The starting design was a 69-residue minibinder against a nuclear transport factor 2 family protein from Streptomyces, or possibly one domain of it. All structures and binding outcomes here came from computation, and none was measured.

Target: MTAREMTGEKSGTKSGERFREKSAEEAGEKPGEPAGGPAAHRFMAEFFTSFTREIMADDSDPGPVVDRYYTPDAVQTADGIRIDRERLVAHIRPVRKNLSDFAFEVHEALRDGERIAARFTVHATDRKGRRTATEVHLFGELAPDGRIRRTYQLSRAVKDPGTDGKSAYGKSAYGKAESEEGDGS

Starting binder: DEDEDEDEVLELARELFDDDADYGIEIAREFLAANGLDPDDPRLVARVLVAMSMSPDFFDLGYFLQNIQ

Co-folded model of the target and the binder:
């Protein structure tokens, strides 16, 4: 998206091509009401879950997986760190070594054309069974094909208020994966 | 002189990340610089490396941000 400051937004042709008339009856995601409805929520949850599952599926070159989810020129700025494609690919190797389980719990998600915003918690379990929870606030841009082109993220560790980790993430999407193990320890 | 401190940081990074040690150090230094801290301070680099190792996905450096105030 090049510099779009020419007030092109007021042209009334605001992305008419991406506009679909069947939105009233198709998914029930009416444009005027649930900009953060189920479609935006599902997109964000499925995007990161799918990506993570694909990179964890084997030890093959992760480049092709990254290219299915991020544009070649994608840049993510996470807590002040700029992560381009090369860094993302390099980052996957330590993730593969350390991550044993994960879940993305989306609290809020918005999508307006090519722009997205989300607040979600990443639940992660390392190979020693240690669990962490990190709340992420994300703004981003998508390419027309749905890949991420840019994100800006800030994260915050969710501390364990009273060490009740199972109440914060165990009962939503993450709880199912946890209970199947019955961890015992 | 201070090369021994850099060797200790590299040794720690290898213990925590194995063959991803150089990547880990690069990220830790950039995180420090982005937050107005000295990326060449080996004690700070070591602290960031430990914080990174506490999260398997390395995305939650918020742990360190909350602890450097």

The binder's second helix lay along a target helix, with Tyr23 against target Ala90, His91 and Pro94, and Glu26 and Glu30 both paired with target Arg87. Its last helix reached Ala157 on a target strand. Each design below changed the binder and was compared with the current lead, initially this one.

The first design was Ala34Gln/Tyr63Phe, at residues that had rested on target Gly80 and Ala157, respectively. Predicted binding stayed put. In a shifted pose, Gln34 only grazed the target, while Phe63 kept Ala157 and added Thr132 and Thr134. The tyrosine hydroxyl appeared dispensable.

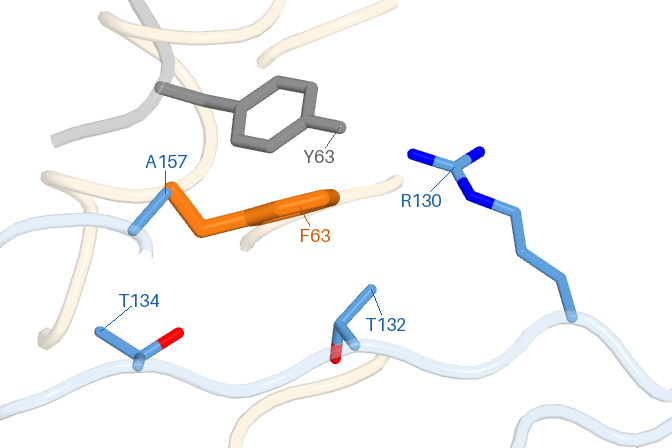
Tyr63Phe near target Thr132, Thr134 and Ala157, with the old side chain gray, the new one orange and target residues blue. In every panel, a dashed line is a polar contact in that particular model; a bond that most other predictions lack is treated as absent in the text.

In Asp20Glu/Glu26Asp, Asp20 had touched target Arg93 and Pro94 and paired with Lys97, while Glu26 had paired with Arg87. The variant was no gain and no loss in predicted binding. Glu20 moved to target Ala90 and the shorter Asp26 hardly reached Arg87, so neither salt bridge looked essential.

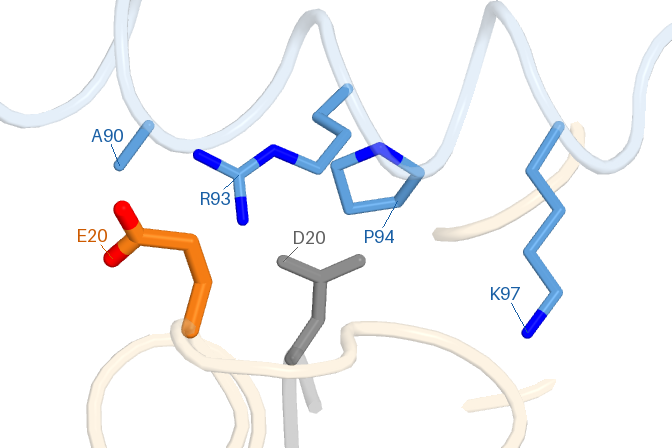
Asp20Glu beside target Ala90, Arg93, Pro94 and Lys97.

Phe31Lys/Ser55Thr replaced a ring lying on target Ile81 and a serine with no consistent partner. Modelled engagement was comparable to the current lead. Lys31 still lay on Ile81, its hydrocarbon stem perhaps standing in for the ring, and Thr55 made a backbone hydrogen bond with target His91.

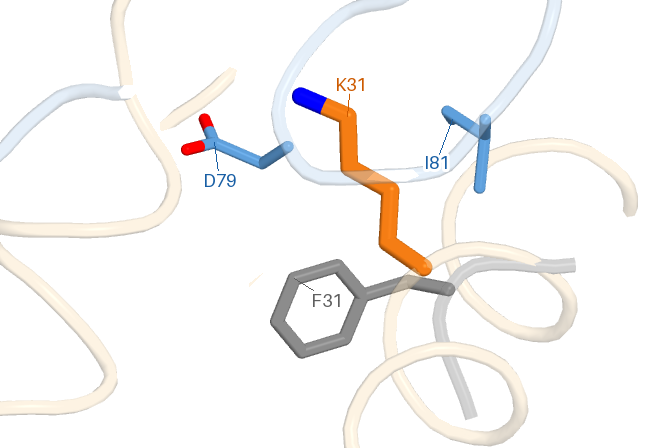
Phe31Lys beside target Asp79 and Ile81.

Asp20Ile/Glu30Leu removed the acids paired with target Lys97 and Arg87. Predicted binding went down sharply, and no reliable pose emerged. Since the Lys97 pairing had already proved expendable, suspicion fell more on losing Glu30, though the branched isoleucine could also have strained its loop.

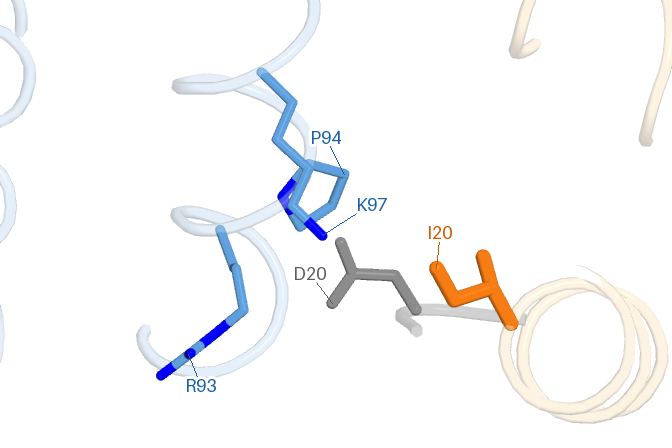
Asp20Ile laid onto the earlier pose, near target Arg93, Pro94 and Lys97.

Next came Phe58Ile/Phe59Ala. Phe58 had leaned on target His91, while Phe59 had only brushed Asp79 and Ser155. This variant was predicted to bind about equally well. Ile58 touched target Ile83 and His91 and Ala59 made little contact, suggesting that this loop did not yet depend on either ring.

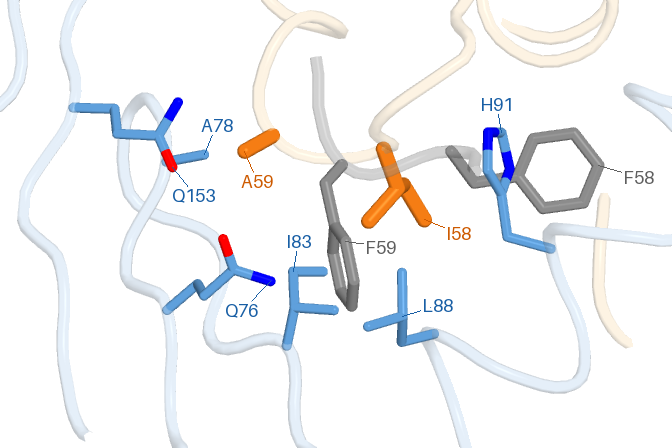
Phe58Ile/Phe59Ala with the old binder laid onto the new pose, near target Ala78, Ile83, Leu88 and His91.

Phe59Tyr/Tyr63Val altered that lightly engaged Phe59 and the ring on target Ala157. The computed effect on engagement was negligible. Tyr59 remained marginal, and Val63 still reached Ala157, so a small nonpolar side chain seemed sufficient there.

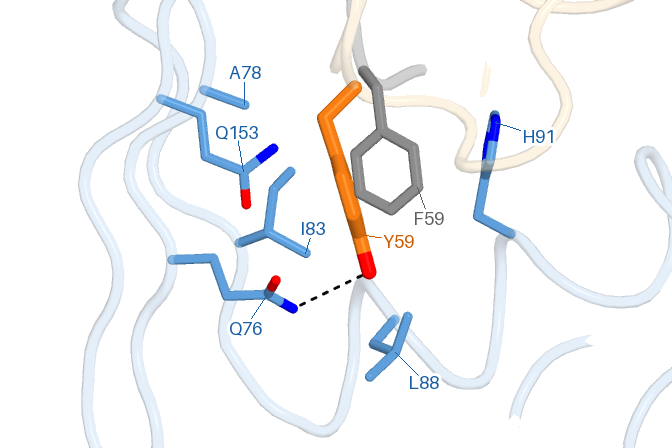
Phe59Tyr near target Gln76, Ala78, Ile83 and Gln153.

Ile27Val/Glu30Lys/Phe59Tyr combined the same tyrosine with changes to two residues that had contacted target Arg87, Ile27 by packing and Glu30 by charge. Predicted binding dropped, with no dependable pose. Tyr59 had just been tolerated, and placing a positive lysine opposite an arginine seemed the likeliest problem.

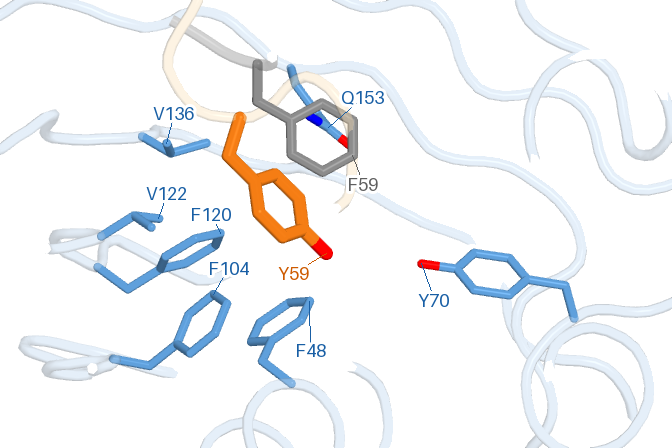
Phe59Tyr near target Phe48, Phe104, Phe120 and Val122.

In Leu61Trp/Tyr63Val, Leu61 had skimmed target Asp79, Ile81 and Ser155, and Tyr63 had sat on Ala157. The variant came out level in predicted binding. Val63 held its contact, while Trp61 made a backbone hydrogen bond with target Ser155, with no evident return on its extra bulk.

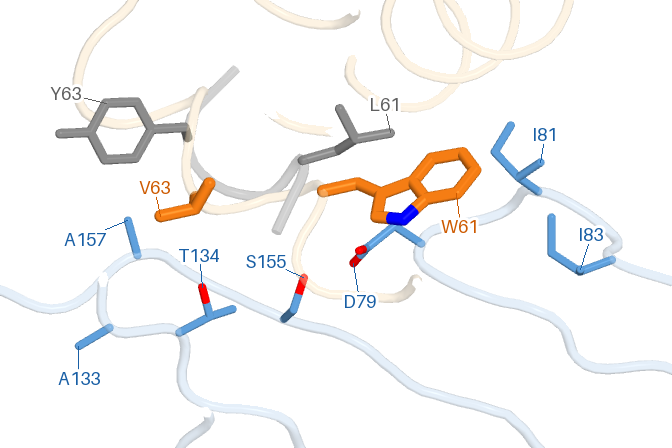
Leu61Trp/Tyr63Val near target Asp79, Ile81, Ser155 and Ala157.

Asp20Met/Phe58Met replaced the partners of target Lys97 and His91. Modelled engagement again matched the current lead. Met20 lay on target Pro94, and Met58 reached Phe48 and Gln153 as the pose moved. Position 20 could evidently do without a charge, which strengthened the case against the earlier Glu30Leu.

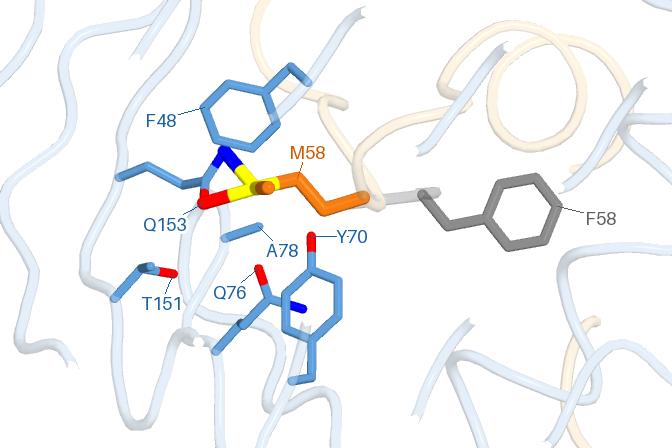
Phe58Met with the old binder laid onto the new pose, near target Phe48, Tyr70 and Gln153.

Glu30Val/Met54Glu took away an acid paired with target Arg87 and a methionine just touching Thr132. Binding was predicted to fall, and the complex had no trustworthy pose. Losing Glu30 fitted the pattern, but a new charge at position 54 may have contributed.

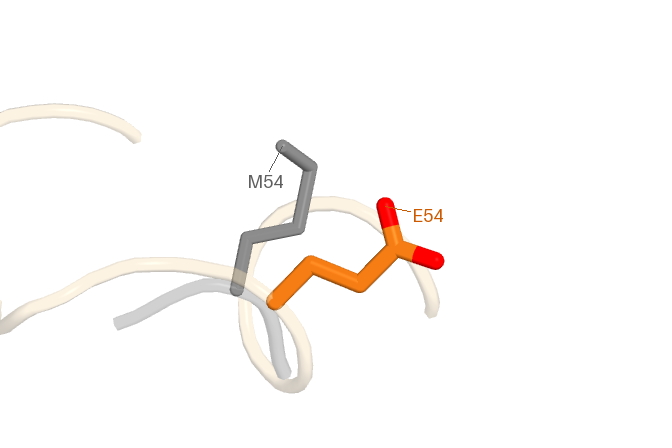
Met54Glu laid onto the earlier pose, with no target residue close enough to draw.

Ile27Val/Asp60Met changed the isoleucine on target Arg87 and an aspartate hydrogen-bonded to Thr134. This variant was a keeper, predicted to bind better, and became the current lead. Val27 stayed on Arg87, while Met60 spread over target Thr132 and Thr134, whose methyl groups may suit a nonpolar neighbor. The pose shifted, bringing binder Ser53 onto target Asn98 and Met54 onto Asp126. Neither change could be credited separately.

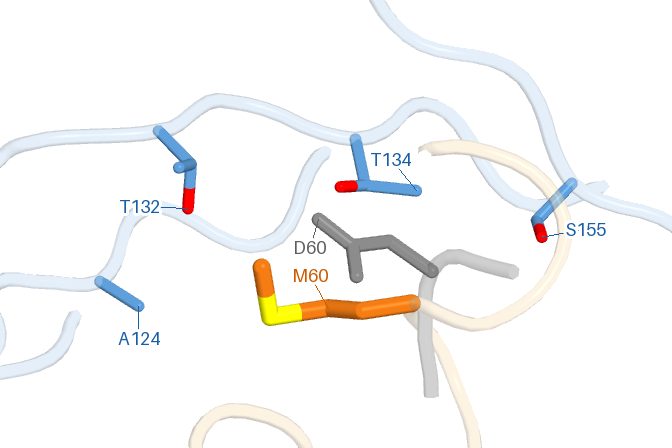
Asp60Met near target Ala124, Thr132, Thr134 and Ser155.

On that background came Glu30Val/Phe58Lys/Leu61Ile. Glu30 still paired with target Arg87, Phe58 now nestled among Ile83, Arg87, Leu88 and His91, and Leu61 touched Asp79. Predicted engagement was greatly reduced, with no credible pose. Besides removing the salt bridge, this design put a positive charge toward a largely nonpolar patch beside an arginine, and either could have hurt.

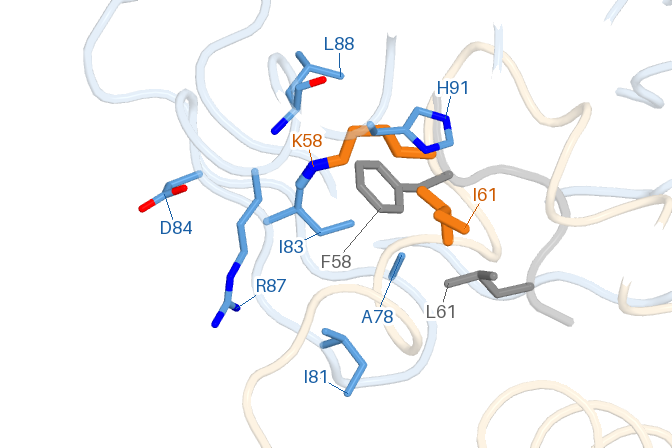
Phe58Lys/Leu61Ile near target Ile81, Ile83, Arg87, Leu88 and His91.

Val27Ser/Glu30Arg/Phe59Leu altered two partners of target Arg87, along with Phe59, which in the current lead sat among target Phe48, Phe104, Phe120, Val122 and Val136. Predicted binding went down. Ser27 lost steady contact, Arg30 merely brushed target Ile81, and Leu59 kept only Phe120, Val122 and Val136. Both the hold on Arg87 and the filling of the hydrophobic pocket had apparently suffered.

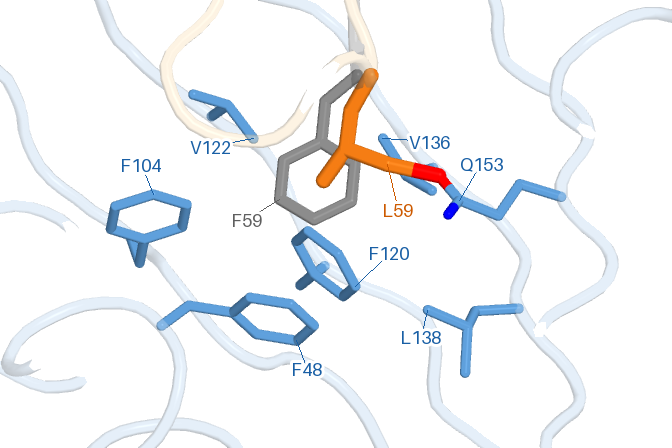
Phe59Leu among target Phe48, Phe104, Phe120, Val122 and Val136.

In Ala34Ser/Met52Phe/Phe58Leu, Ala34 had touched target Gly80, Met52 had made a backbone hydrogen bond with His91, and Phe58 had occupied the Ile83 patch. The variant was predicted to bind worse and was dropped. Phe52 kept the hydrogen bond, but Ser34 barely made contact and Leu58 lost target Arg87 and Leu88. Thinner packing was plausible, although a similar isoleucine at 58 had been tolerated in the starting design.

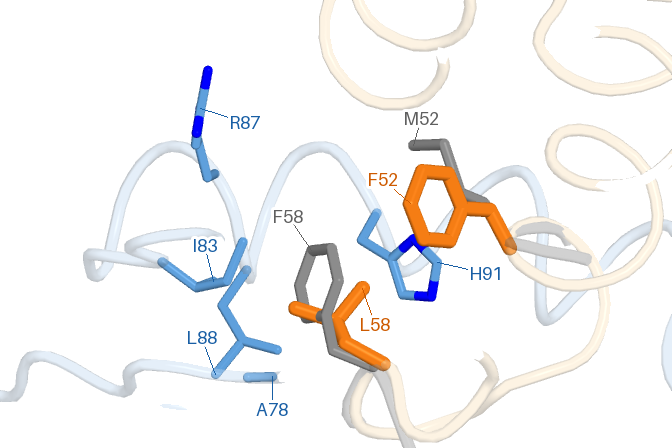
Met52Phe/Phe58Leu near target Ile83, Arg87, Leu88 and His91.

Leu16Val/Phe17Tyr lay in the first helix, where Leu16 had grazed target Arg93, Pro94 and Lys97, and Phe17 had rested on Pro94. Modelled engagement improved, making this the current lead. Val16 settled against target Pro94 and Asn98, and Tyr17 kept Pro94. Farther away, binder Pro56 gained target Phe51. The compact valine may have allowed closer seating, but the two changes were not tried apart.

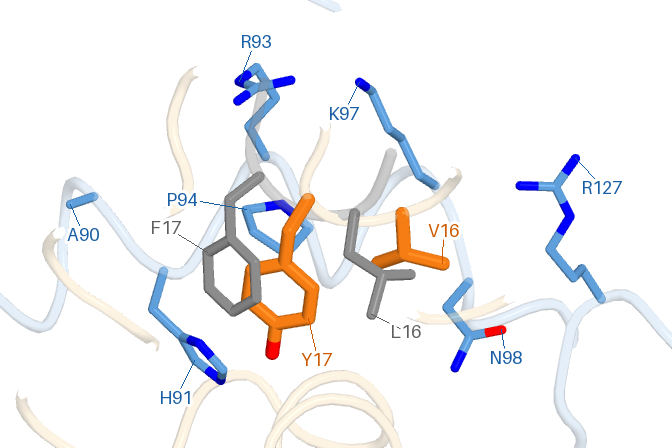
Leu16Val/Phe17Tyr near target Arg93, Pro94, Lys97 and Asn98.

Then came Glu4Val/Asp20Glu/Phe58Pro. Glu4 had no regular partner, Asp20 now paired with target Arg93, and Phe58 lay on Ile83, Leu88 and His91. Predicted binding went up, and all three changes were carried forward. Val4 stayed clear of the target, Glu20 lay on Ala90 and Pro94, and Pro58 entered the pocket at Phe120, Val122 and Val136.

Binder Phe59 now covered the Ile83 patch, so the two neighbors had roughly traded sites, and Asp57 hydrogen-bonded to target Gln76 and Gln153. Proline's restricted backbone may have favored this loop arrangement, though its contribution was not isolated.

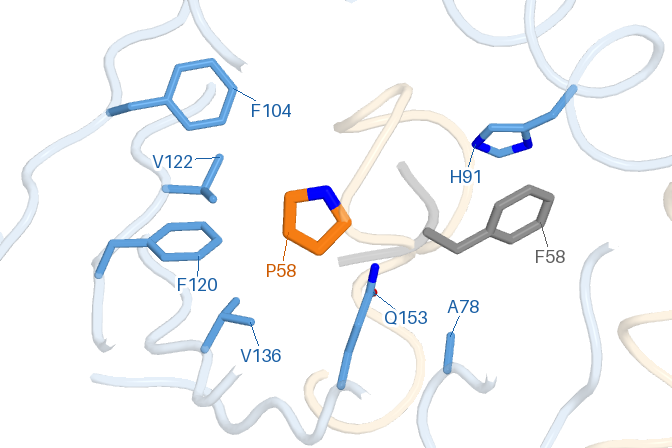
Phe58Pro near target Phe104, Phe120, Val122 and Val136.

Glu15His/Asp18Asn replaced acids paired with target Arg127 and Lys97, respectively. This variant was a clear discard, predicted to bind far worse. His15 made a backbone hydrogen bond with Lys97 and Asn18 also hydrogen-bonded to it, but both salt bridges were gone. Binder Leu12 lost target Arg127, and Val16 lost Pro94 and Lys97, suggesting that the charges had helped hold the first helix in place.

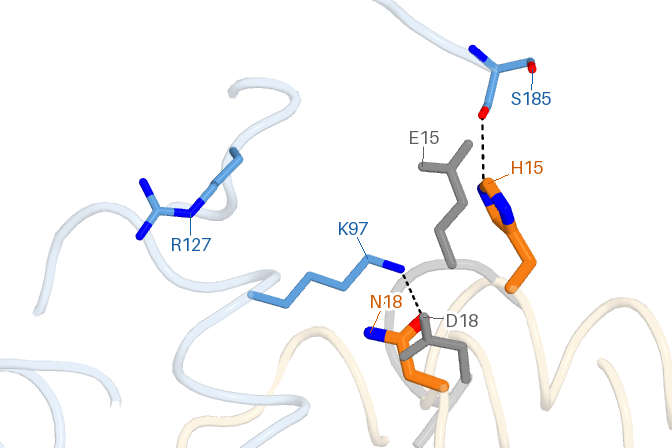
Glu15His/Asp18Asn near target Lys97 and Arg127.

Glu26Trp/Glu30Arg replaced both acids paired with target Arg87, of which Glu30 also touched Ile81. Computed engagement fell far below the current lead, and no reliable pose remained. Target Arg87 had probably been left facing a like charge and a bulky ring with nothing to neutralize it.

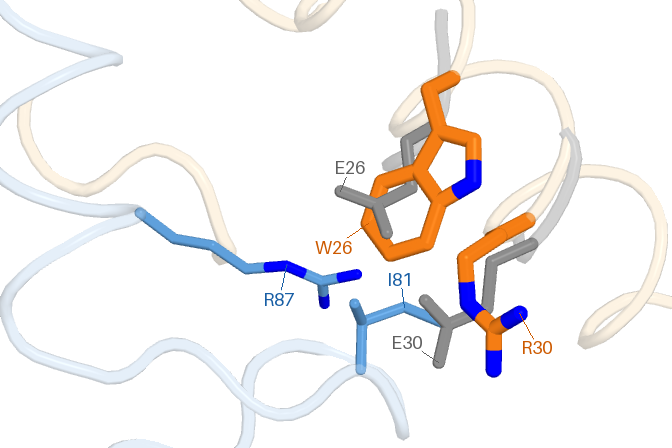
Glu26Trp/Glu30Arg laid onto the earlier pose, beside target Ile81 and Arg87.

The best design overall was therefore Glu4Val/Leu16Val/Phe17Tyr/Asp20Glu/Ile27Val/Phe58Pro/Asp60Met. It was predicted to bind far better than the start, with a confidently modelled interface.

Final binder: DEDVDEDEVLELAREVYDDEADYGIEVAREFLAANGLDPDDPRLVARVLVAMSMSPDPFMLGYFLQNIQ

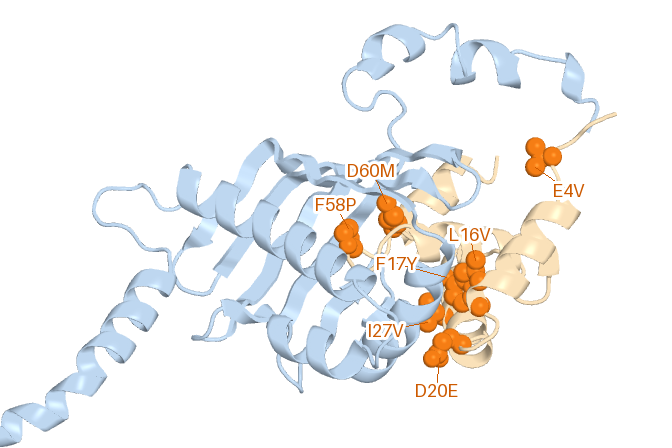
The final complex, with the target pale blue, the binder pale orange and side chains differing from the start as orange spheres.

For this target, the predictions favored acids facing its basic residues. Every design that replaced binder Glu30, opposite target Arg87, fared worse, although each carried other changes too. Glu15 and Asp18, facing target Arg127 and Lys97, also looked worth keeping, whereas position 20 did not need a charge. Along the target's helical face, the favored arrangement had compact valines at binder 16 and 27, with Tyr17 on target Pro94 and Tyr23 on His91.

In the binder's long loop, the predictions favored nonpolar residues: Pro58 against target Phe120, Val122 and Val136, Phe59 against Ile83 and Leu88, and Met60 against Val122 and Thr134. Beside them, binder Asp57 served the target's polar Tyr70, Gln76 and Gln153. Position 63 accepted either a ring or a valine. The predictions argued against positive charge near target Arg87, neutralizing the first helix's acidic contacts, and, less certainly, trimming the loop's rings to leucine once they were well seated.